Side-chain swaps in a minibinder against a Bacillota DUF370 domain-containing protein

Target sequence: MYIHLGHVTLTALKNIVGIFDMDTATVQKATRNFLRQGEINHEIINVSNELPKTFVVCERKGVKKTYISPVAVGTLEKRLNRKL

Starting minibinder, 64 residues: DELEIDLTIEFEVPASQAIQVMLEQRKIIKENGYLEKYENIIFIFEAKSKDITRVKIIFFKKKN

Structure prediction before any mutation:
């Protein structure tokens, strides 16, 4: 099962660790340091050029990726809650 | 294989505590064996205000 993060970007639901509101989470030094380390380690994936609203932390088999997404947290939450 | 939500836990924390709370909750989840029980466990952090963050923990299992 895959979740749409905006534009043409999909990620597997099983790889998602956490979904964070960009503006309020980055007020905290620990969060800024996390994102800075991700940039240094080439783990950051910008989903689009639109204003970032969310960062989605993913991990699979020790490989980490953090997607910077223009999709709001609440919208991503609804996509996770969808039942078919 | 499709997934479905089995359990959802929701609470609020000071926004400054969000990352630490995630780390602590993941440790508790691991110690209680929930990593073996569920296909995935996802944290959602949504701002309620500049000072308060809602934490939601969603536990996914395989759809039967």
């Amino acid at each position: 099962m895959y979740i749409h993060l905006g534009h043409v970007t999909l990620t597997a639901l099983k790889n998602i660790v956490g979904i964070f509101d960009m503006d309020t989470a980055t007020v905290q030094k620990a969060t800024r340091n996390f994102l800075r380390q991700g940039e240094i380690n080439h783990e950051i994936i910008n989903v689009s050029n639109e204003l970032p609203k969310t960062f989605v932390v993913c991990e699979r088999k020790g490989v980490k990726k953090t997607y910077i997404s223009p999709v709001a947290v609440g919208t991503l939450e609804k996509r996770l809650n969808r039942k078919l | 294989d499709e997934l479905e939500i089995d359990l959802t836990i929701e609470f609020e924390v000071p926004a400054s505590q969000a990352i630490q709370v995630m780390l602590e909750q993941r440790k508790i989840i691991k110690e209680n064996g929930y990593l073996e029980k569920y296909e995935n466990i996802i944290f959602i952090f949504e701002a309620k205000s500049k000072d308060i963050t809602r934490v939601k923990i969603i536990f996914f299992k395989k759809k039967n």

The site on this DUF370 protein centered on a strand running from Val17 to Asp21. The binder's second strand paired with it through the backbones of Phe43 and Phe45, while binder Asn40 hydrogen-bonded to the backbone of target Leu13, Lys14 and Ile16. The binder's helix covered target Phe20, and its sheet met a target helix bearing Val73, Glu77 and Leu80.

All structures and changes in binding were computed from modelled interfaces, and none was measured. Each candidate was built on the best design so far, called the template.

Candidate 1 combined S16N, I42Y and F45V and was a poorer predicted binder than the starting design. Binder Tyr42 kept the isoleucine's contacts with target Leu13, Ile16 and Leu80 and added a hydrogen bond to the Leu13 backbone. Val45 preserved the strand pairing, and binder position 16 stayed peripheral. However, binder Asn40 lost its bonds to target Lys14 and Ile16, and binder Arg54 lost its salt bridge to target Glu77. The bulky tyrosine may have displaced that end of the strand.

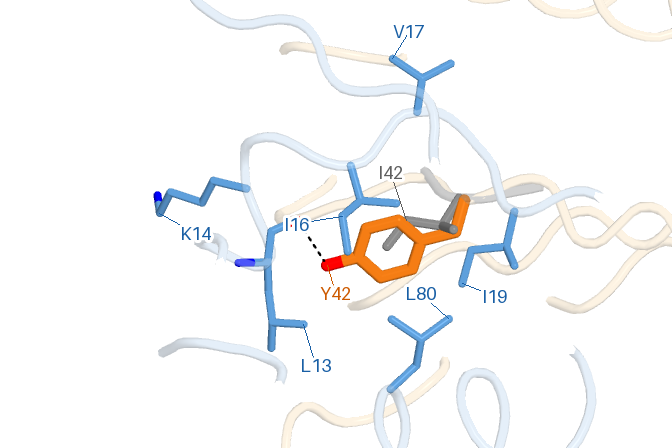
The I42Y swap, with the old side chain in gray, the new one in orange, and target residues including Leu13, Ile16 and Leu80 in blue. These views use one predicted model apiece and draw its polar contacts as dashes; the text goes by what most predictions agree on, which may be fewer bonds.

Candidate 2, with M22T, R26F and R54L, was predicted to destabilize the complex greatly. It could not be placed reliably on the target, so its contacts were unknown. In the template, binder Met22 had rested on target Phe20 and binder Arg54 had paired with target Glu77, so the swaps plausibly weakened both flanks of the paired strand.

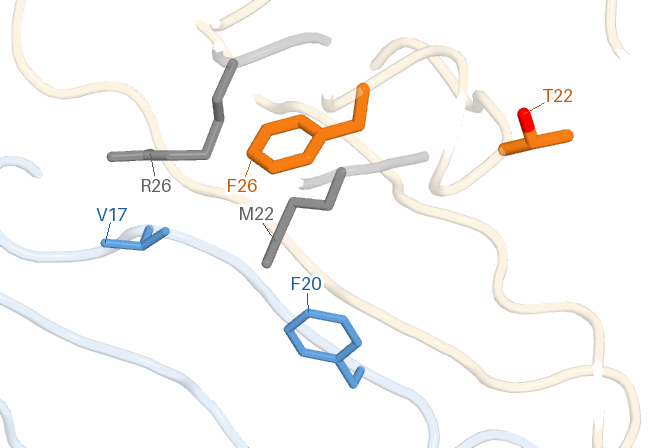
M22T and R26F near target Val17 and Phe20, with the candidate laid onto the template's pose.

Candidate 3 carried F43Y alone and was a far better predicted binder, becoming the template. Binder Tyr43 made the same backbone hydrogen bonds to target Val17 and Ile19 as the phenylalanine had. The new contacts lay elsewhere, where binder Glu2, Ala15 and Ile19 reached target Lys83, Gln28 and Phe34, respectively. Nothing at the swapped position explained so large a gain.

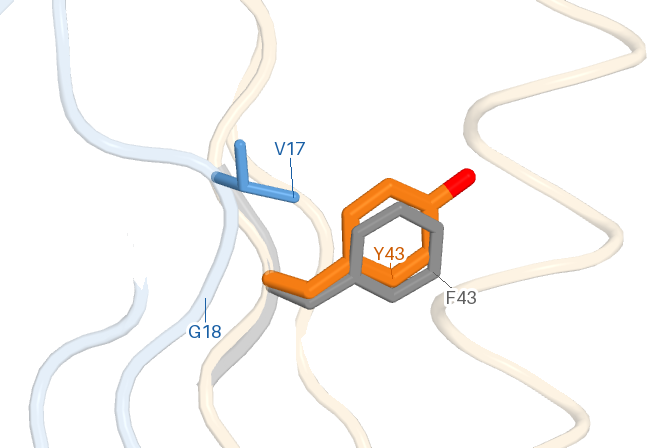
F43Y beside target Val17 and Gly18.

Candidate 4 made the helix swap M22F, which left predicted binding about the same. Binder Met22 had touched target Val17, Phe20 and Val57, and the ring kept Val17 and Phe20. Elsewhere, contacts with target Ile19 and Thr24 appeared while those with Gln28 and Lys83 disappeared, perhaps an even trade. The template kept its methionine.

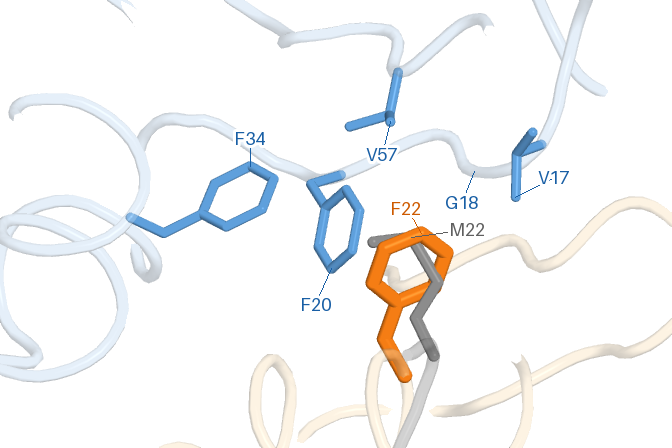
M22F among target Val17, Phe20, Phe34 and Val57.

Candidate 5 brought together D6L, K30M, E46R and A47P and was predicted to stabilize the complex. On the binder's second strand, Glu46 had sat close to the like charge of target Glu77. Arg46 formed a salt bridge there instead and still lay against target Val73. Binder Pro47 touched target Thr24, where the alanine had touched Asp21. Binder Met30 gave up a salt bridge to target Glu59, and position 6 remained off the interface. Turning repulsion into attraction seemed the likeliest benefit, although no swap was isolated. All four entered the template.

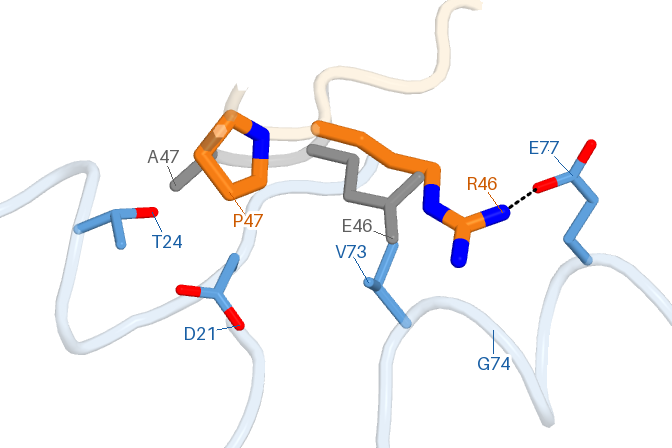
E46R and A47P with target Asp21, Thr24, Val73 and Glu77.

Candidate 6, the reversal Y43F, was neither a better nor a poorer predicted binder. The backbone bonds to target Val17 and Ile19 persisted with either ring. The earlier advantage of tyrosine therefore appeared to depend on the surrounding sequence. Tyr43 stayed in the template.

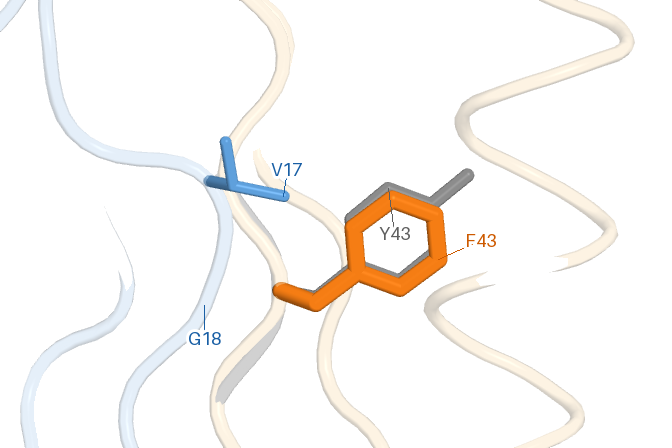
Y43F next to target Val17 and Gly18.

Candidate 7 joined A15S, L23E and E39D to Y43F and was a much poorer predicted binder. On the binder's helix, Leu23 had leaned on target Phe34, which Glu23 only grazed, although binder Met22 now reached that ring. Binder Ser15 still met target Gln28, and Asp39 remained at the fringe of target Lys14. Since Y43F alone had been neutral, a charge beside an aromatic surface was a reasonable suspect.

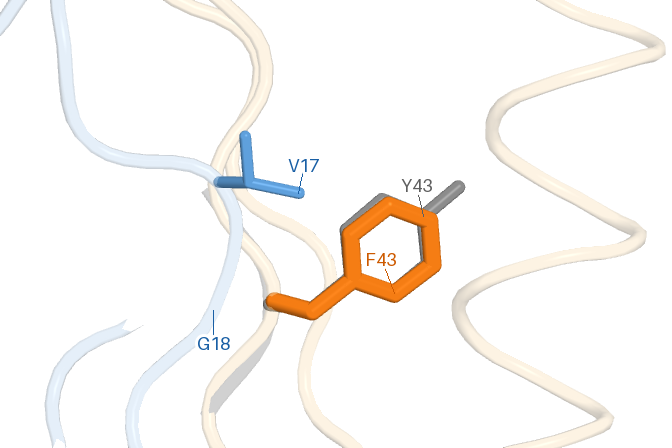
The Y43F swap of candidate 7, with target Val17 and Gly18.

In candidate 8, I19V, I42D and K56E were predicted to destabilize the complex severely. The binder shifted to a different pose, though its Val19 retained the isoleucine's contacts with target Phe20, Thr31, Phe34 and Phe55. Binder Asp42 lost hold of target Ile16 and Leu80, and Glu56 lost the lysine's salt bridge to target Glu77. Burying a carboxylate is costly, as is bringing it near another, so either acidic swap could have driven the change.

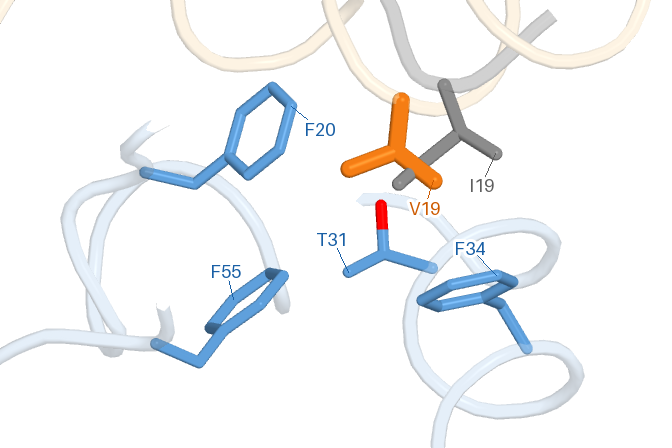
I19V among target Phe20, Thr31, Phe34 and Phe55.

Candidate 9 differed only by N40D and was a far poorer predicted binder. Binder Asn40 had hydrogen-bonded to the backbone of target Leu13, Lys14 and Ile16, whereas Asp40 bonded only to Lys14. The two side chains are nearly the same shape, but asparagine's amide can donate hydrogen bonds to backbone carbonyls and a charged aspartate side chain cannot. This stretch of the target probably needed a donor.

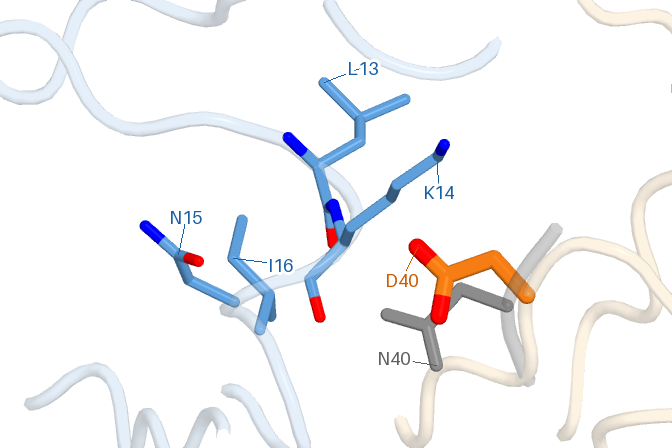
N40D beside target Leu13, Lys14, Asn15 and Ile16.

Candidate 10 contained R46E, P47A and K62E, which together were predicted to destabilize the complex strongly. Binder Glu46 again faced target Glu77, with repulsion in place of a salt bridge. Binder Ala47 and Phe45 gained backbone bonds to target Asp21, but Asn40 lost its bonds to target Leu13 and Lys14. Binder Glu62 only brushed target Met1. The result was consistent with a preference for positive charge at position 46.

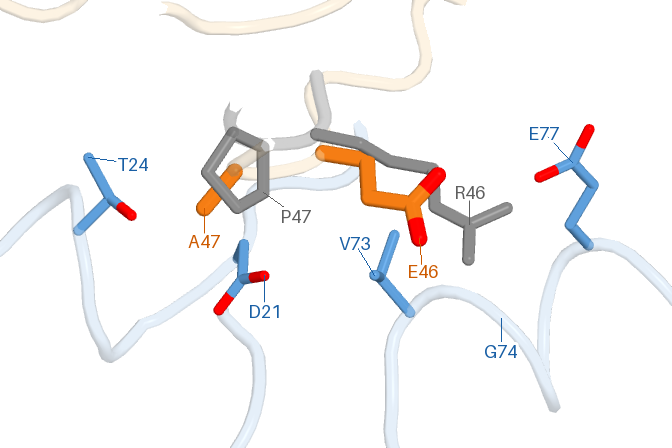
R46E and P47A near target Asp21, Thr24, Val73 and Glu77.

Candidate 11, carrying E2V, Y43F and F45Y, was a poorer predicted binder. Binder Val2 found new contacts with target Lys83 and Leu84, and positions 43 and 45 kept their strand pairing, with Tyr45 still against target Phe20. Binder Met22 replaced Leu23 as a partner of target Phe34. A hydroxyl at position 45 may have suited its nonpolar surroundings poorly, but the contacts gave no clear cause.

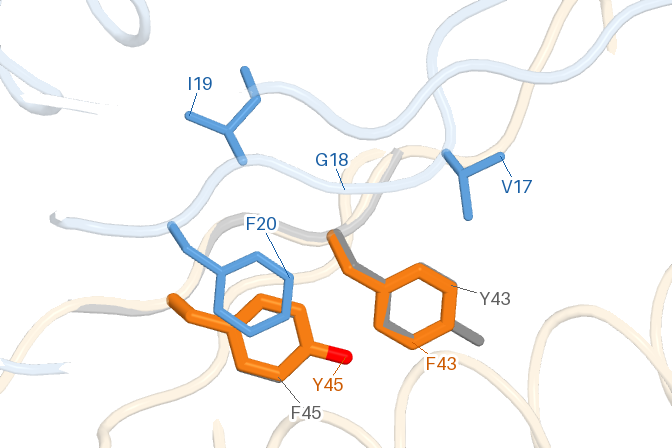
F45Y and Y43F along target Val17, Gly18, Ile19 and Phe20.

Candidate 12 introduced M22L, R26Q and F60L, with little change in the predicted stability of the complex. Binder Leu22 covered target Val17, Phe20 and Val57 as the methionine had, and Gln26 kept the arginine's contact with Val17. On the binder's third strand, Leu60 settled against target Leu84, where the phenylalanine had only skimmed Leu80. Lost contacts with target Gln28 and Phe55 may have offset that gain. The template was unchanged.

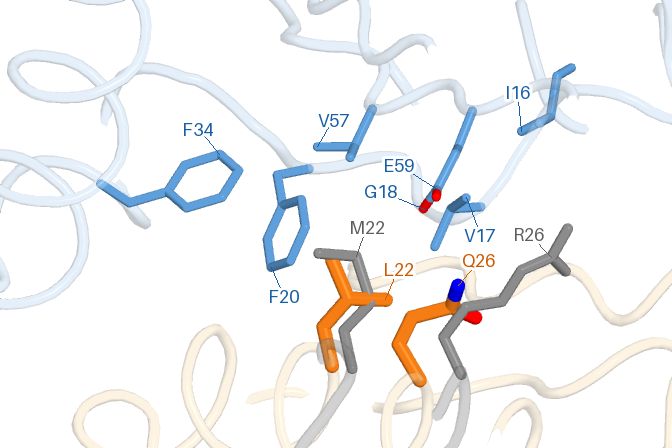
M22L and R26Q with target Val17, Phe20, Val57 and Glu59.

Candidate 13, the single swap F45M, was about as good a predicted binder as the template and was not carried forward. Binder Met45 kept both the backbone bond to target Ile19 and the contact with target Phe20. A flexible hydrophobic side chain apparently served as well as an aromatic ring there.

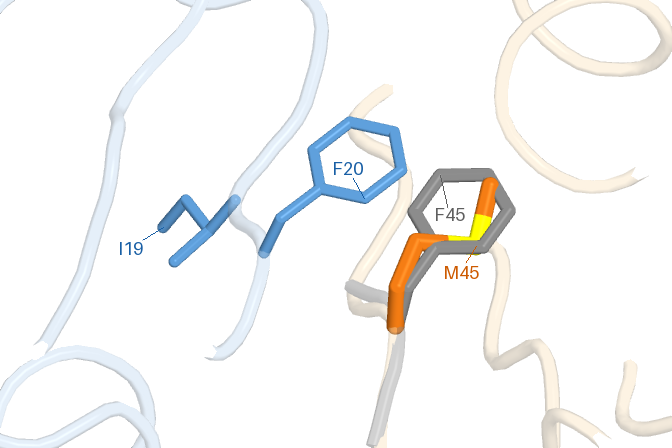
F45M beside target Ile19 and Phe20.

Candidate 14 combined M22F, D51N and F60L and was a better predicted binder, so it became the template. Binder Phe22 covered target Val17, Phe20 and Val57 and also reached Gly18, where the absence of a side chain can leave room for a ring. Binder Leu60 met target Leu84, and binder Ile44 gained target Ile19, while Asn51 sat in a loop without lasting target contact. M22F alone had been neutral on an earlier template, and F60L had belonged to a neutral set, so the gain may have depended on the combination.

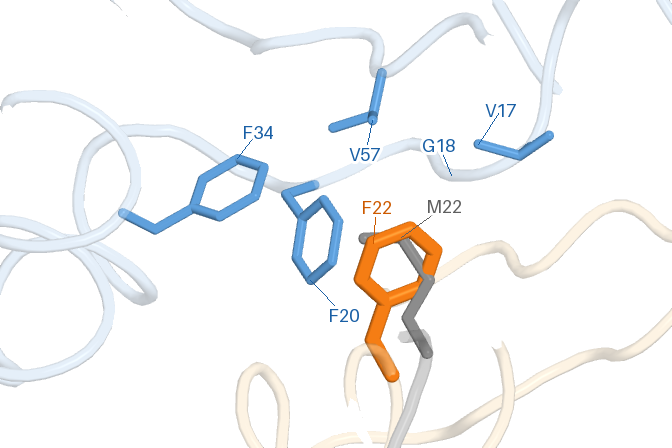
M22F with target Val17, Gly18, Phe20, Phe34 and Val57.

For candidate 15, L3K, R26K and I41H were predicted to destabilize the complex greatly. No dependable bound arrangement emerged. In the template, binder Leu3 had touched target Met1 and Lys14, Arg26 had lain over target Val17 while bridging to Glu59, and Ile41 had bordered target Ile16 and Val17. Lost hydrophobic surface, or a new positive charge near target Lys14, could have contributed, but the cause stayed unresolved.

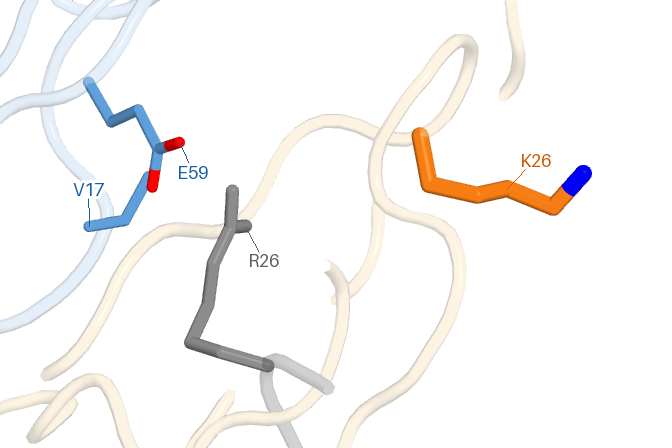
R26K near target Val17 and Glu59, with the candidate superimposed on the template's pose.

Candidate 16 carried E39P, N40K, R46D and L60F and was a much poorer predicted binder. Binder Pro39 lost the glutamate's salt bridge to target Arg60. Binder Lys40 bonded to the backbone of target Lys14 and Ile16 but no longer Leu13. Binder Asp46 left target Val73 and set a negative charge beside Glu77, while binder Phe60 exchanged target Leu84 for Leu13. The broken salt bridges probably mattered, although the four effects could not be separated.

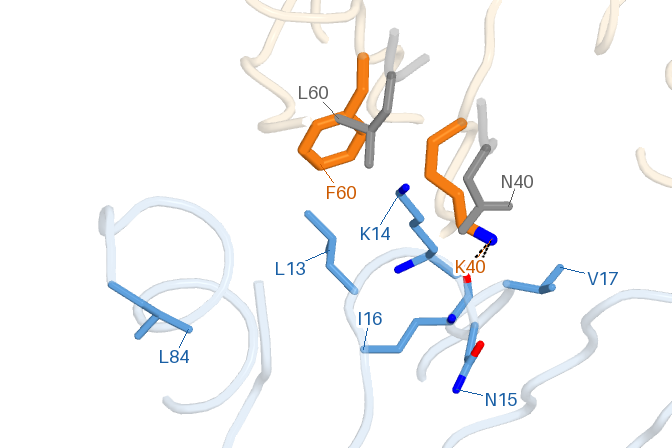
N40K and L60F with target Leu13, Lys14, Ile16 and Leu84.

Candidate 17, with E4Y, I44F and R46E, was predicted to destabilize the complex sharply. Binder Tyr4 stayed at the edge of target Leu84, and Phe44 kept target Ile19 and Glu77 while adding Leu80. Binder Glu46 still touched target Val73 but traded the salt bridge with Glu77 for repulsion. Every candidate that returned an acid to position 46 had fared much worse, which suggested a charge effect, though other swaps always came along.

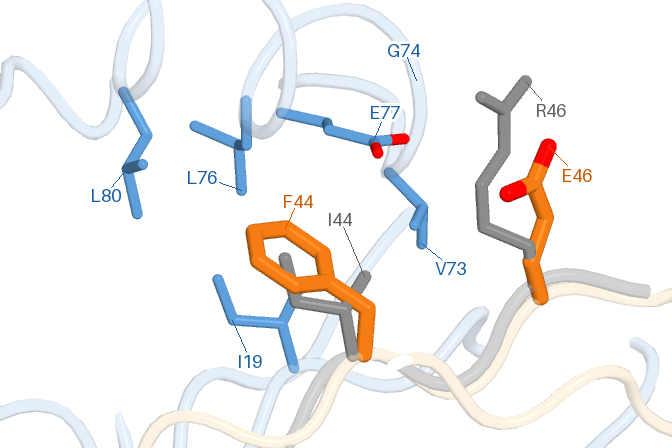
I44F and R46E among target Ile19, Val73, Glu77 and Leu80.

The best design overall was candidate 14, a far better predicted binder than the start, with a confidently modelled interface. It carried D6L, M22F, K30M, F43Y, E46R, A47P, D51N and F60L.

Final sequence: DELEILLTIEFEVPASQAIQVFLEQRKIIMENGYLEKYENIIYIFRPKSKNITRVKIIFLKKKN

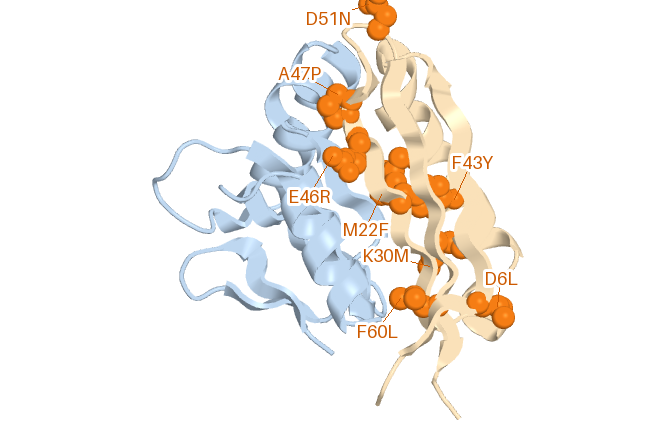
The whole final complex, with the target in pale blue, the binder in pale orange, and side chains that differ from the start as orange spheres.

The predictions favored a binder strand paired with target Val17 and Ile19 through the backbone of positions 43 and 45. Tyrosine at 43 was much better than phenylalanine in one background and equivalent in another, and position 45 accepted phenylalanine or methionine against target Phe20. The clearest side-chain preference was for binder Asn40, bonded to the backbone of target Leu13, Lys14 and Ile16.

Around that strand, the predictions favored hydrophobic cover. Binder Ile19, Phe22 and Leu23 lay over the target surface formed by Val17, Phe20, Phe34 and Val57, with methionine or leucine also tolerated at 22. Binder Ile42, Ile44 and Leu60 covered target Ile16, Ile19, Leu80 and Leu84. Complementary charges completed the best model, with binder Arg46 and Lys56 at target Glu77, binder Arg26 at target Glu59, and binder Glu39 at target Arg60.

The predictions argued most directly against aspartate at binder position 40. From combined swaps, they also argued against acids at 46 or 56, facing target Glu77, and at the hydrophobic contact positions 23 and 42.